Reading a nanobody interface on a Cellulomonas transferase

The target is a transferase from Cellulomonas persica, possibly just one domain of it. The site is a patch of strands and loops mixing aromatic, aliphatic and charged side chains. All structures and effects here are computed, and no experiment confirms them.

Target sequence: MGAMRKRYEELETDDGKVVRYRRHDNGGGLVAMTASVDPTAFVAETAWVDPGAQIGGGAHLGAHVWVEPDAVIGPHARLGTHVHVGRGAVLGAGTRLATRVTVGDGAQVVDRTRVPAEATIPPAAHITPATSHTLAA

Starting nanobody: QVQLVESGGGLVQPGGSLRLSCAASRSISDFYSVGWYRQAPGKERESVASHYVNGVRGYADSVKGRFTISRDNAKNTVYLQMNSLKPEDTAVYYCTTEDSYTGERSWGQGTQVTVSS

Numbering runs sequentially along each chain, without an antibody scheme. Initially, the nanobody's CDR1 and CDR2 loops gather around target W48, while CDR3 reaches target H64, H82 and R100. Each variant makes substitutions in the baseline, the best nanobody so far.

Do Y to S at position 32 and S to H at position 100 improve, impair or maintain binding? Prediction: they likely maintain it, and the baseline stays. In CDR1, serine gives up tyrosine's packing on target T46, W48 and H64 and its hydrogen bond to W48. In CDR3, histidine adds packing on target H64 and H82 and a hydrogen bond to H82. Gain and loss may cancel.

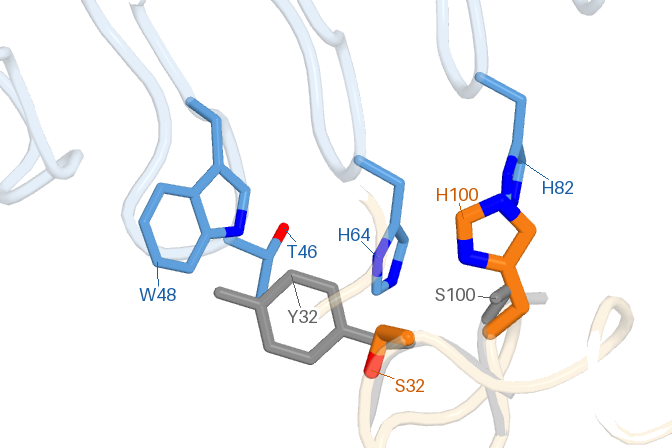
Y to S at 32 and S to H at 100 near target T46, W48, H64 and H82, with old side chains gray, new ones orange and target residues blue. Only one of the repeated predictions is pictured each time, with dashes for its possible hydrogen bonds; the text counts only contacts that most of the models share.

Do V to L at position 56 and Y to W at position 101 loosen the hold? Prediction: no, it becomes firmer, and this is the new baseline. In CDR2, valine touched target L11 and W48, whereas the longer leucine rests on L11, T13 and Y21. In CDR3, tryptophan keeps tyrosine's partners, target H82 and R100, with a broader ring. Either could help by burying more surface.

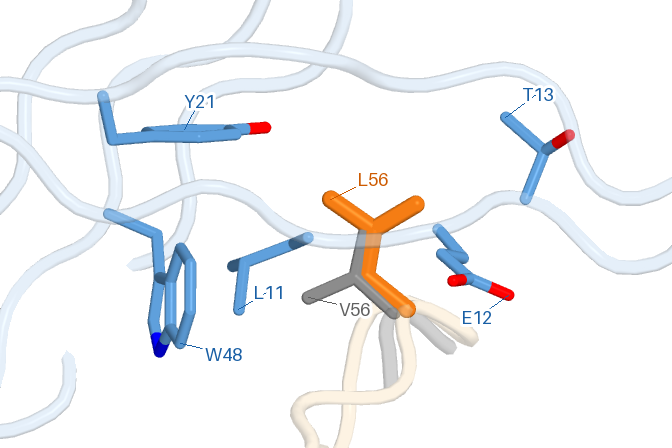
V to L at 56 near target L11, T13, Y21 and W48.

How do Y to H at position 52, L to G at 56 and G to N at 58 compare with the baseline? Prediction: they probably underperform it badly, with no reliable pose. Binder Y52 lay against target L11 and W48, and L56 against L11, T13 and Y21, while G58 only grazed L11. Shrinking the first two plausibly strips away hydrophobic cover.

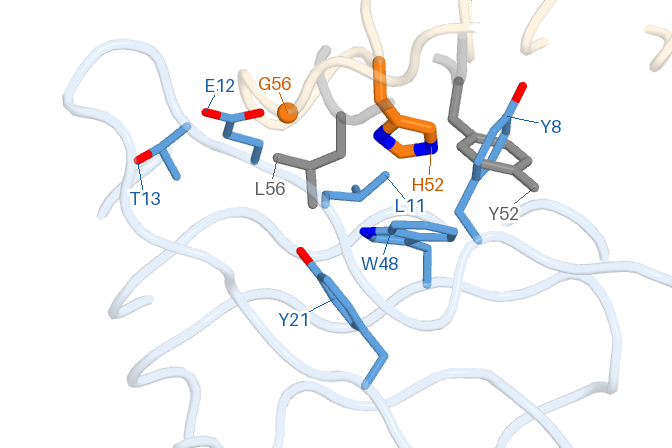
Y to H at 52 and L to G at 56 near target L11, Y21 and W48.

What happens to binding with Y to M at position 32, N to F at 54 and W to D at 101? Prediction: it is likely much impaired, and the complex is uncertain. Aromatic rings disappear from beside target W48 and H82. Phenylalanine also cannot reproduce the hydrogen bond from binder N54, in CDR2, to target D50.

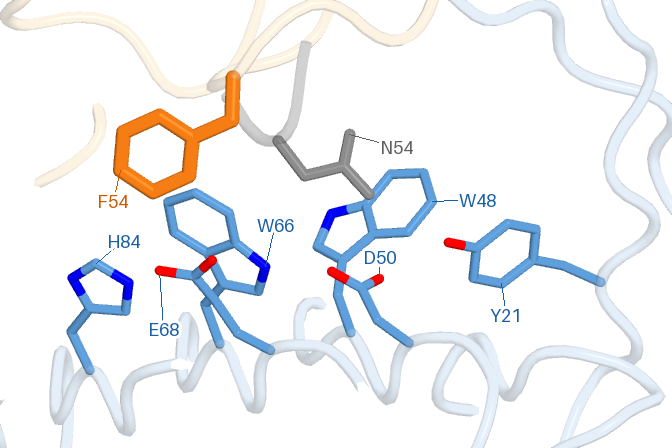
N to F at 54, laid onto the earlier pose, near target W48, D50 and W66.

Is the hold reduced by Y to F at position 32 and S to R at 100? Prediction: yes, greatly, leaving no dependable pose. Phenylalanine preserves the ring that met target T46, W48 and H64 but lacks its hydroxyl. Serine only brushed target H64 and H82, and a long cation may suit that spot poorly, although histidine was tolerated in the first variant.

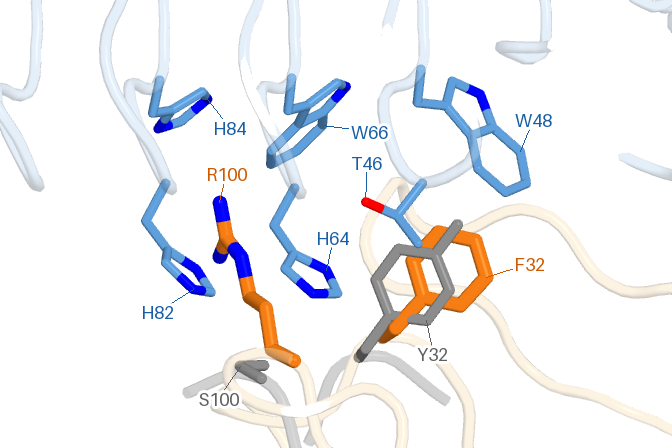
Y to F at 32 and S to R at 100 near target T46, W48, H64 and H82.

How does a variant with Y to V at position 52 and G to D at 55 fare? Prediction: probably far below the baseline, with its placement unresolved. Valine may be too short to span target L11 and W48 as tyrosine did. Aspartate brings negative charge to where glycine skimmed the target's acidic E12 and D14.

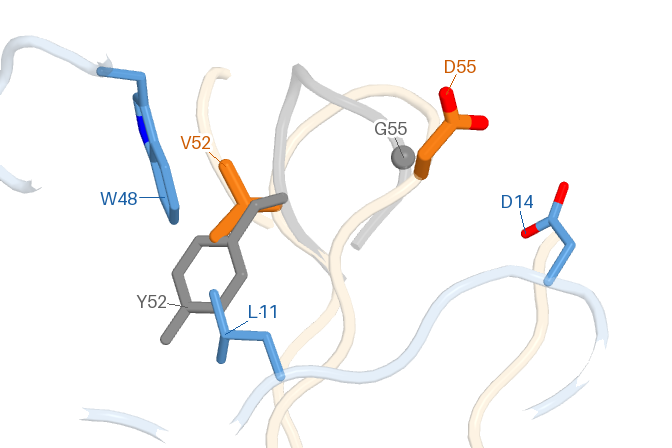
Y to V at 52 and G to D at 55, laid onto the earlier pose, near target L11, D14 and W48.

Do L to Y at position 56, S to K at 100 and W to F at 101 help or harm binding? Prediction: they likely harm it severely, and no convincing complex forms. Tyrosine may crowd leucine's place among target L11, T13 and Y21. Lysine adds charge near target H64 and H82, and phenylalanine offers H82 and R100 a smaller ring.

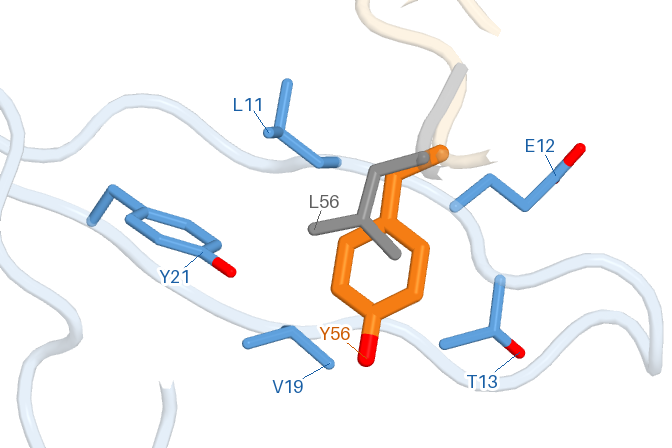
L to Y at 56 near target L11, T13 and Y21.

Does the grip weaken with V to M at position 53, L to Y at 56 and W to F at 101? Prediction: yes, sharply, again without a trustworthy pose. Binder V53 had only glancing contact with target W48 and W66. Serine remains at binder position 100, so the previous loss may not have required lysine.

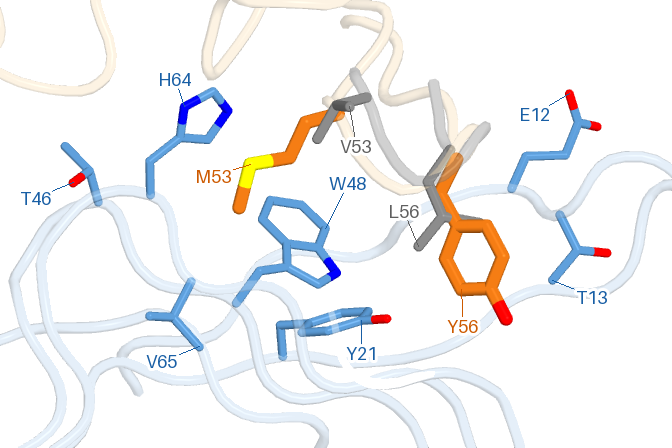
V to M at 53 and L to Y at 56 near target T13, Y21, W48 and H64.

Where do L to G at position 56, S to K at 100 and W to F at 101 leave the design? Prediction: probably far behind the baseline, with no settled binding mode. Glycine removes the side chain facing target L11, T13 and Y21, but the accompanying CDR3 substitutions obscure its individual cost.

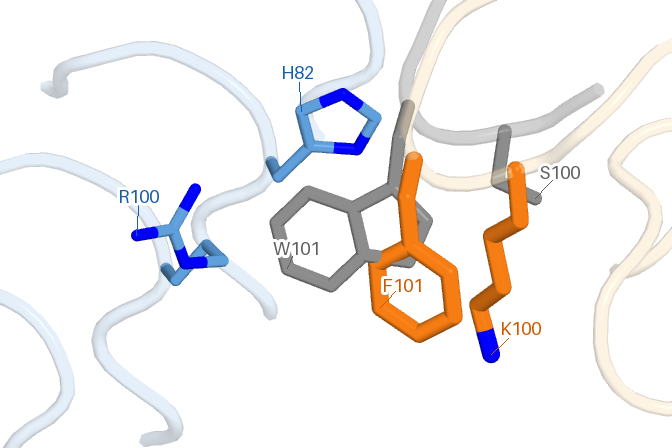
S to K at 100 and W to F at 101, laid onto the earlier pose, near target H82 and R100.

What do L to H at position 56 and E to Q at 98 do to binding? Prediction: they likely impair it heavily, and the pose is in doubt. Binder E98, in CDR3, had no stable partner on the target. Suspicion therefore leans toward the polar histidine, which replaces leucine against target L11, T13 and Y21.

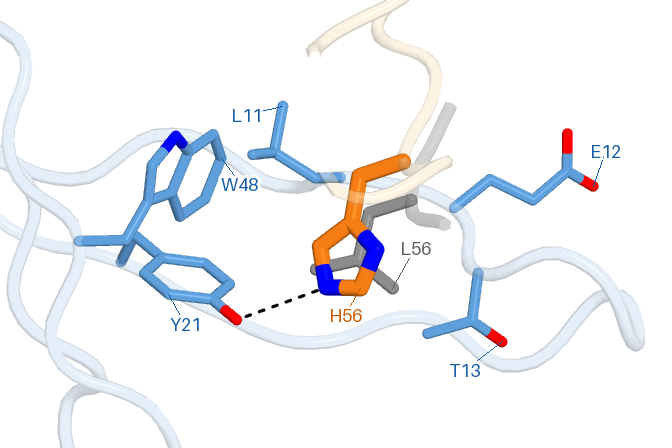
L to H at 56 near target L11, T13 and Y21.

Do V to I at position 53, N to R at 54 and E to L at 98 reduce the hold? Prediction: no, it becomes far firmer, and this variant is the new baseline. Isoleucine only grazes target H64. Arginine loses asparagine's hydrogen bond to target D50 but still lies against W48 and W66, whose rings can favor a cation. Leucine newly packs on target E45 and T46, and removing glutamate may relieve repulsion from E45.

Elsewhere, binder Y52 gains a hydrogen bond to target E9 and contact with L30, binder L56 reaches target W48, and binder Y32 leaves target H64. No single substitution can claim the gain.

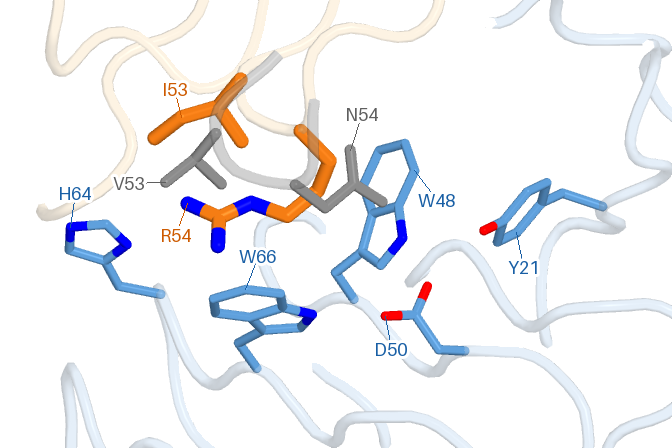
V to I at 53 and N to R at 54 near target W48, D50, H64 and W66.

How do R to N at position 54 and W to D at 101 measure up? Prediction: they probably fall far short of the baseline. Asparagine keeps the contacts with target W48 and W66 and hydrogen-bonds to Y21 and D50. Aspartate, however, scarcely reaches target H82 and R100, where tryptophan covered both plus H64 and T81. Opposite charge alone seems a poor replacement for that packing.

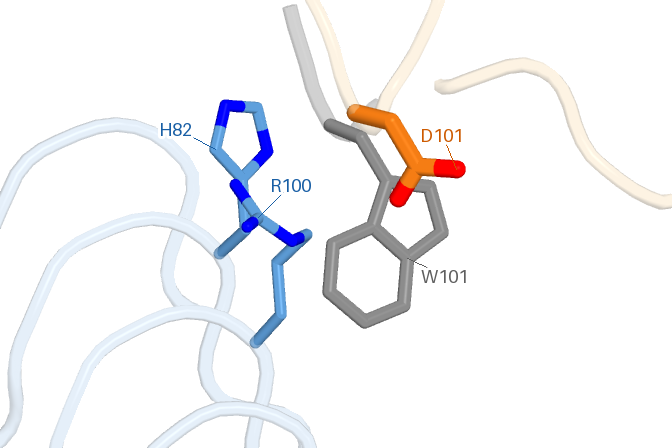
W to D at 101, with the old binder laid onto the new pose, near target H82 and R100.

Do D to N at position 99 and G to F at 103 improve or impair binding? Prediction: they likely impair it greatly. Asparagine loses a faint contact with target T46, while phenylalanine settles onto E45 and T46. Meanwhile binder L98 loses target T46, binder W101 loses target H64, and binder Y52 loses target L30. The added bulk may displace better contacts.

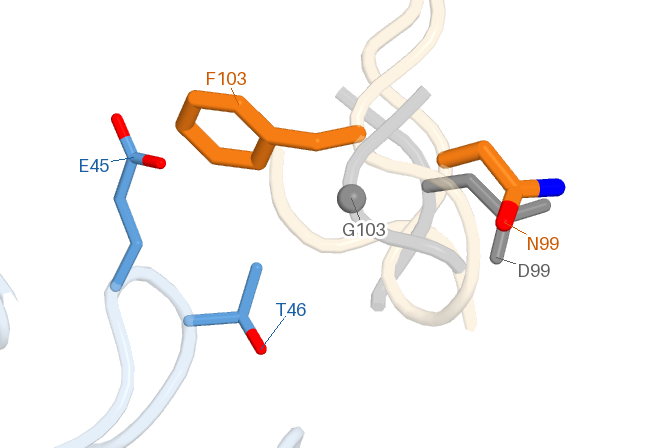
D to N at 99 and G to F at 103 near target E45 and T46.

Does the hold suffer with F to A at position 31, R to N at 54 and W to Y at 101? Prediction: yes, considerably. Position 31 has no lasting target contact either way, and asparagine again bonds to target Y21 and D50. Tyrosine hydrogen-bonds to target R100 and keeps H82 but loses H64 and T81. Binder Y52 also lets go of target E9 and L30, so the new bonds apparently fail to compensate.

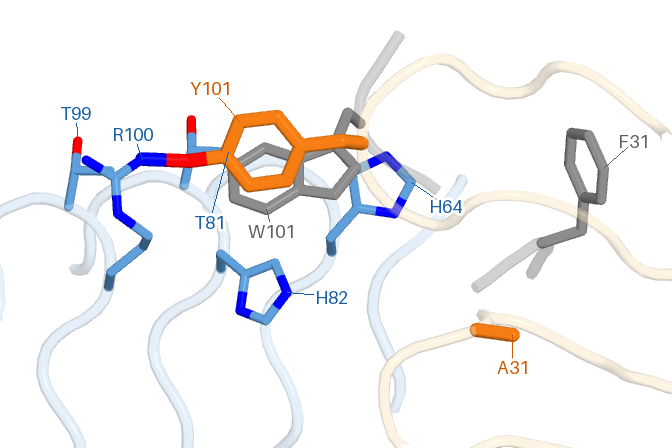
F to A at 31 and W to Y at 101 near target H64, T81, H82 and R100.

How do Y to F at position 52, D to G at 99 and G to P at 103 compare? Prediction: they probably trail the baseline widely. Phenylalanine keeps target L11 and W48 but loses L30 and, lacking a hydroxyl, the bond to E9. Glycine and proline contribute little contact and may reshape CDR3, where binder S100 loses its backbone hydrogen bond to target T46.

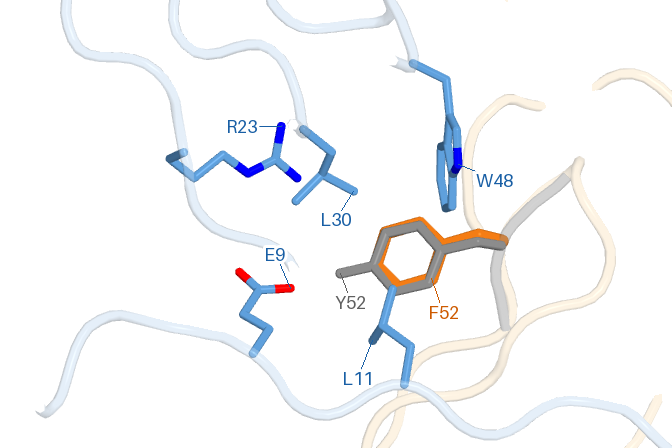
Y to F at 52 near target E9, L11, L30 and W48.

What is the effect of R to W at position 54 and G to H at 58? Prediction: binding is likely much weaker, with no credible pose. Tryptophan replaces a flexible cation with a rigid ring beside target W48 and W66. Histidine adds bulk where glycine passed close to target E10 and L11. Either might fit poorly.

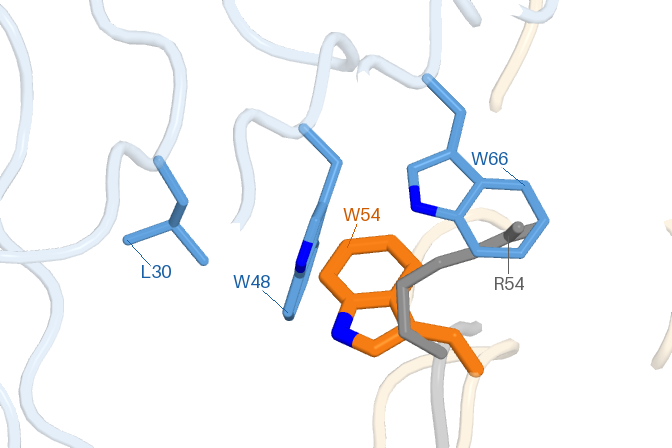
R to W at 54, laid onto the earlier pose, near target W48 and W66.

Do R to N at position 54 and W to F at 101 loosen the grip? Prediction: yes, by a lot. Asparagine retains target W48 and W66 and bonds to D50, but phenylalanine keeps only T81 from tryptophan's patch. Binder Y52 loses target E9 and L30, as in every return to asparagine, hinting that arginine helps position CDR2. Each return also replaced binder W101, so their effects remain entangled.

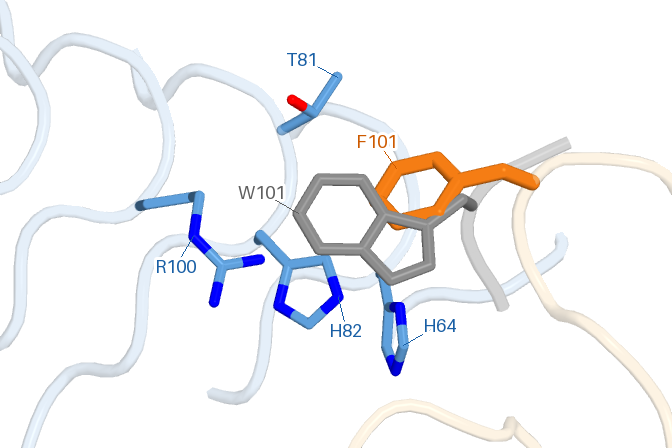
W to F at 101 near target H64, T81, H82 and R100.

How do Y to D at position 52, G to P at 58 and S to T at 100 stand against the baseline? Prediction: probably far below it, with no clear pose. Aspartate removes the ring from target L11, L30 and W48 and brings like charge toward E9. Proline may strain CDR2, while threonine adds a branch where serine met target T46 and H64.

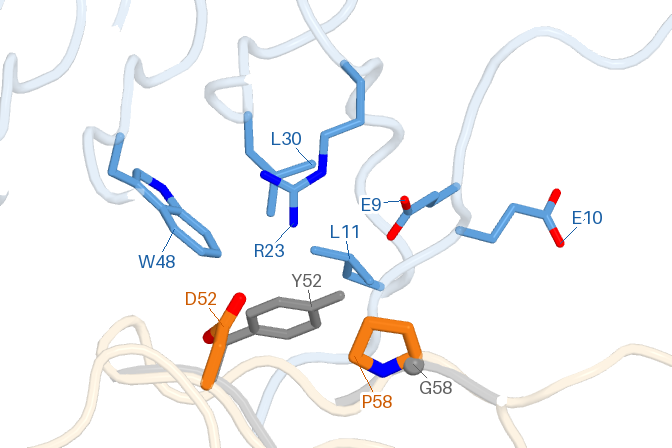
Y to D at 52 and G to P at 58, laid onto the earlier pose, near target E9, L11, L30 and W48.

The best design carries I53, R54, L56, L98 and W101. It is predicted to bind far better than the start, and its modelled interface is confident.

Final nanobody: QVQLVESGGGLVQPGGSLRLSCAASRSISDFYSVGWYRQAPGKERESVASHYIRGLRGYADSVKGRFTISRDNAKNTVYLQMNSLKPEDTAVYYCTTLDSWTGERSWGQGTQVTVSS

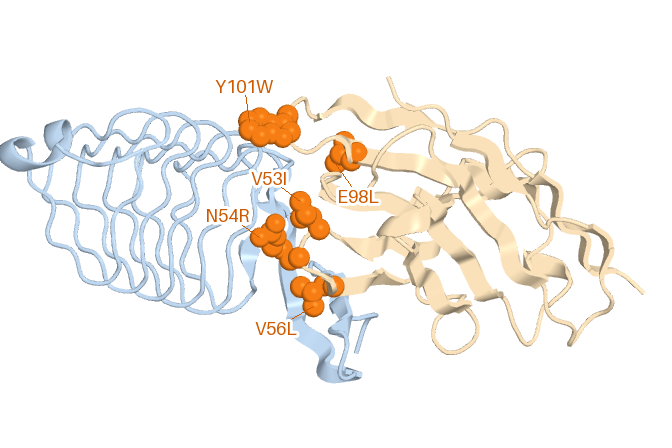
The whole final complex, with the target pale blue, the binder pale orange and side chains that differ from the start as orange spheres.

Because substitutions came in groups, the preferences at individual positions are inferences. The predictions favor surrounding target W48 with tyrosines at binder positions 32 and 52, arginine at 54 and leucine at 56. Binder Y52 also offers a hydroxyl to target E9, and binder L56 covers target L11, T13 and Y21. In CDR3, they favor leucine at 98 against target E45 and T46, serine at 100, and tryptophan at 101 across target H64, T81, H82 and R100.

Positions never varied supply polar support: binder R57 pairs its backbone with target E12, and binder framework residues D61 and K64 form salt bridges with target K6 and E10, respectively.

The predictions disfavor variants that replace binder Y52, put glycine or a ring at 56, shrink W101, place lysine or arginine at 100, or give up the glycines at 55, 58 and 103. Above all, they favor preserving broad side-chain packing, even over gaining an extra hydrogen bond.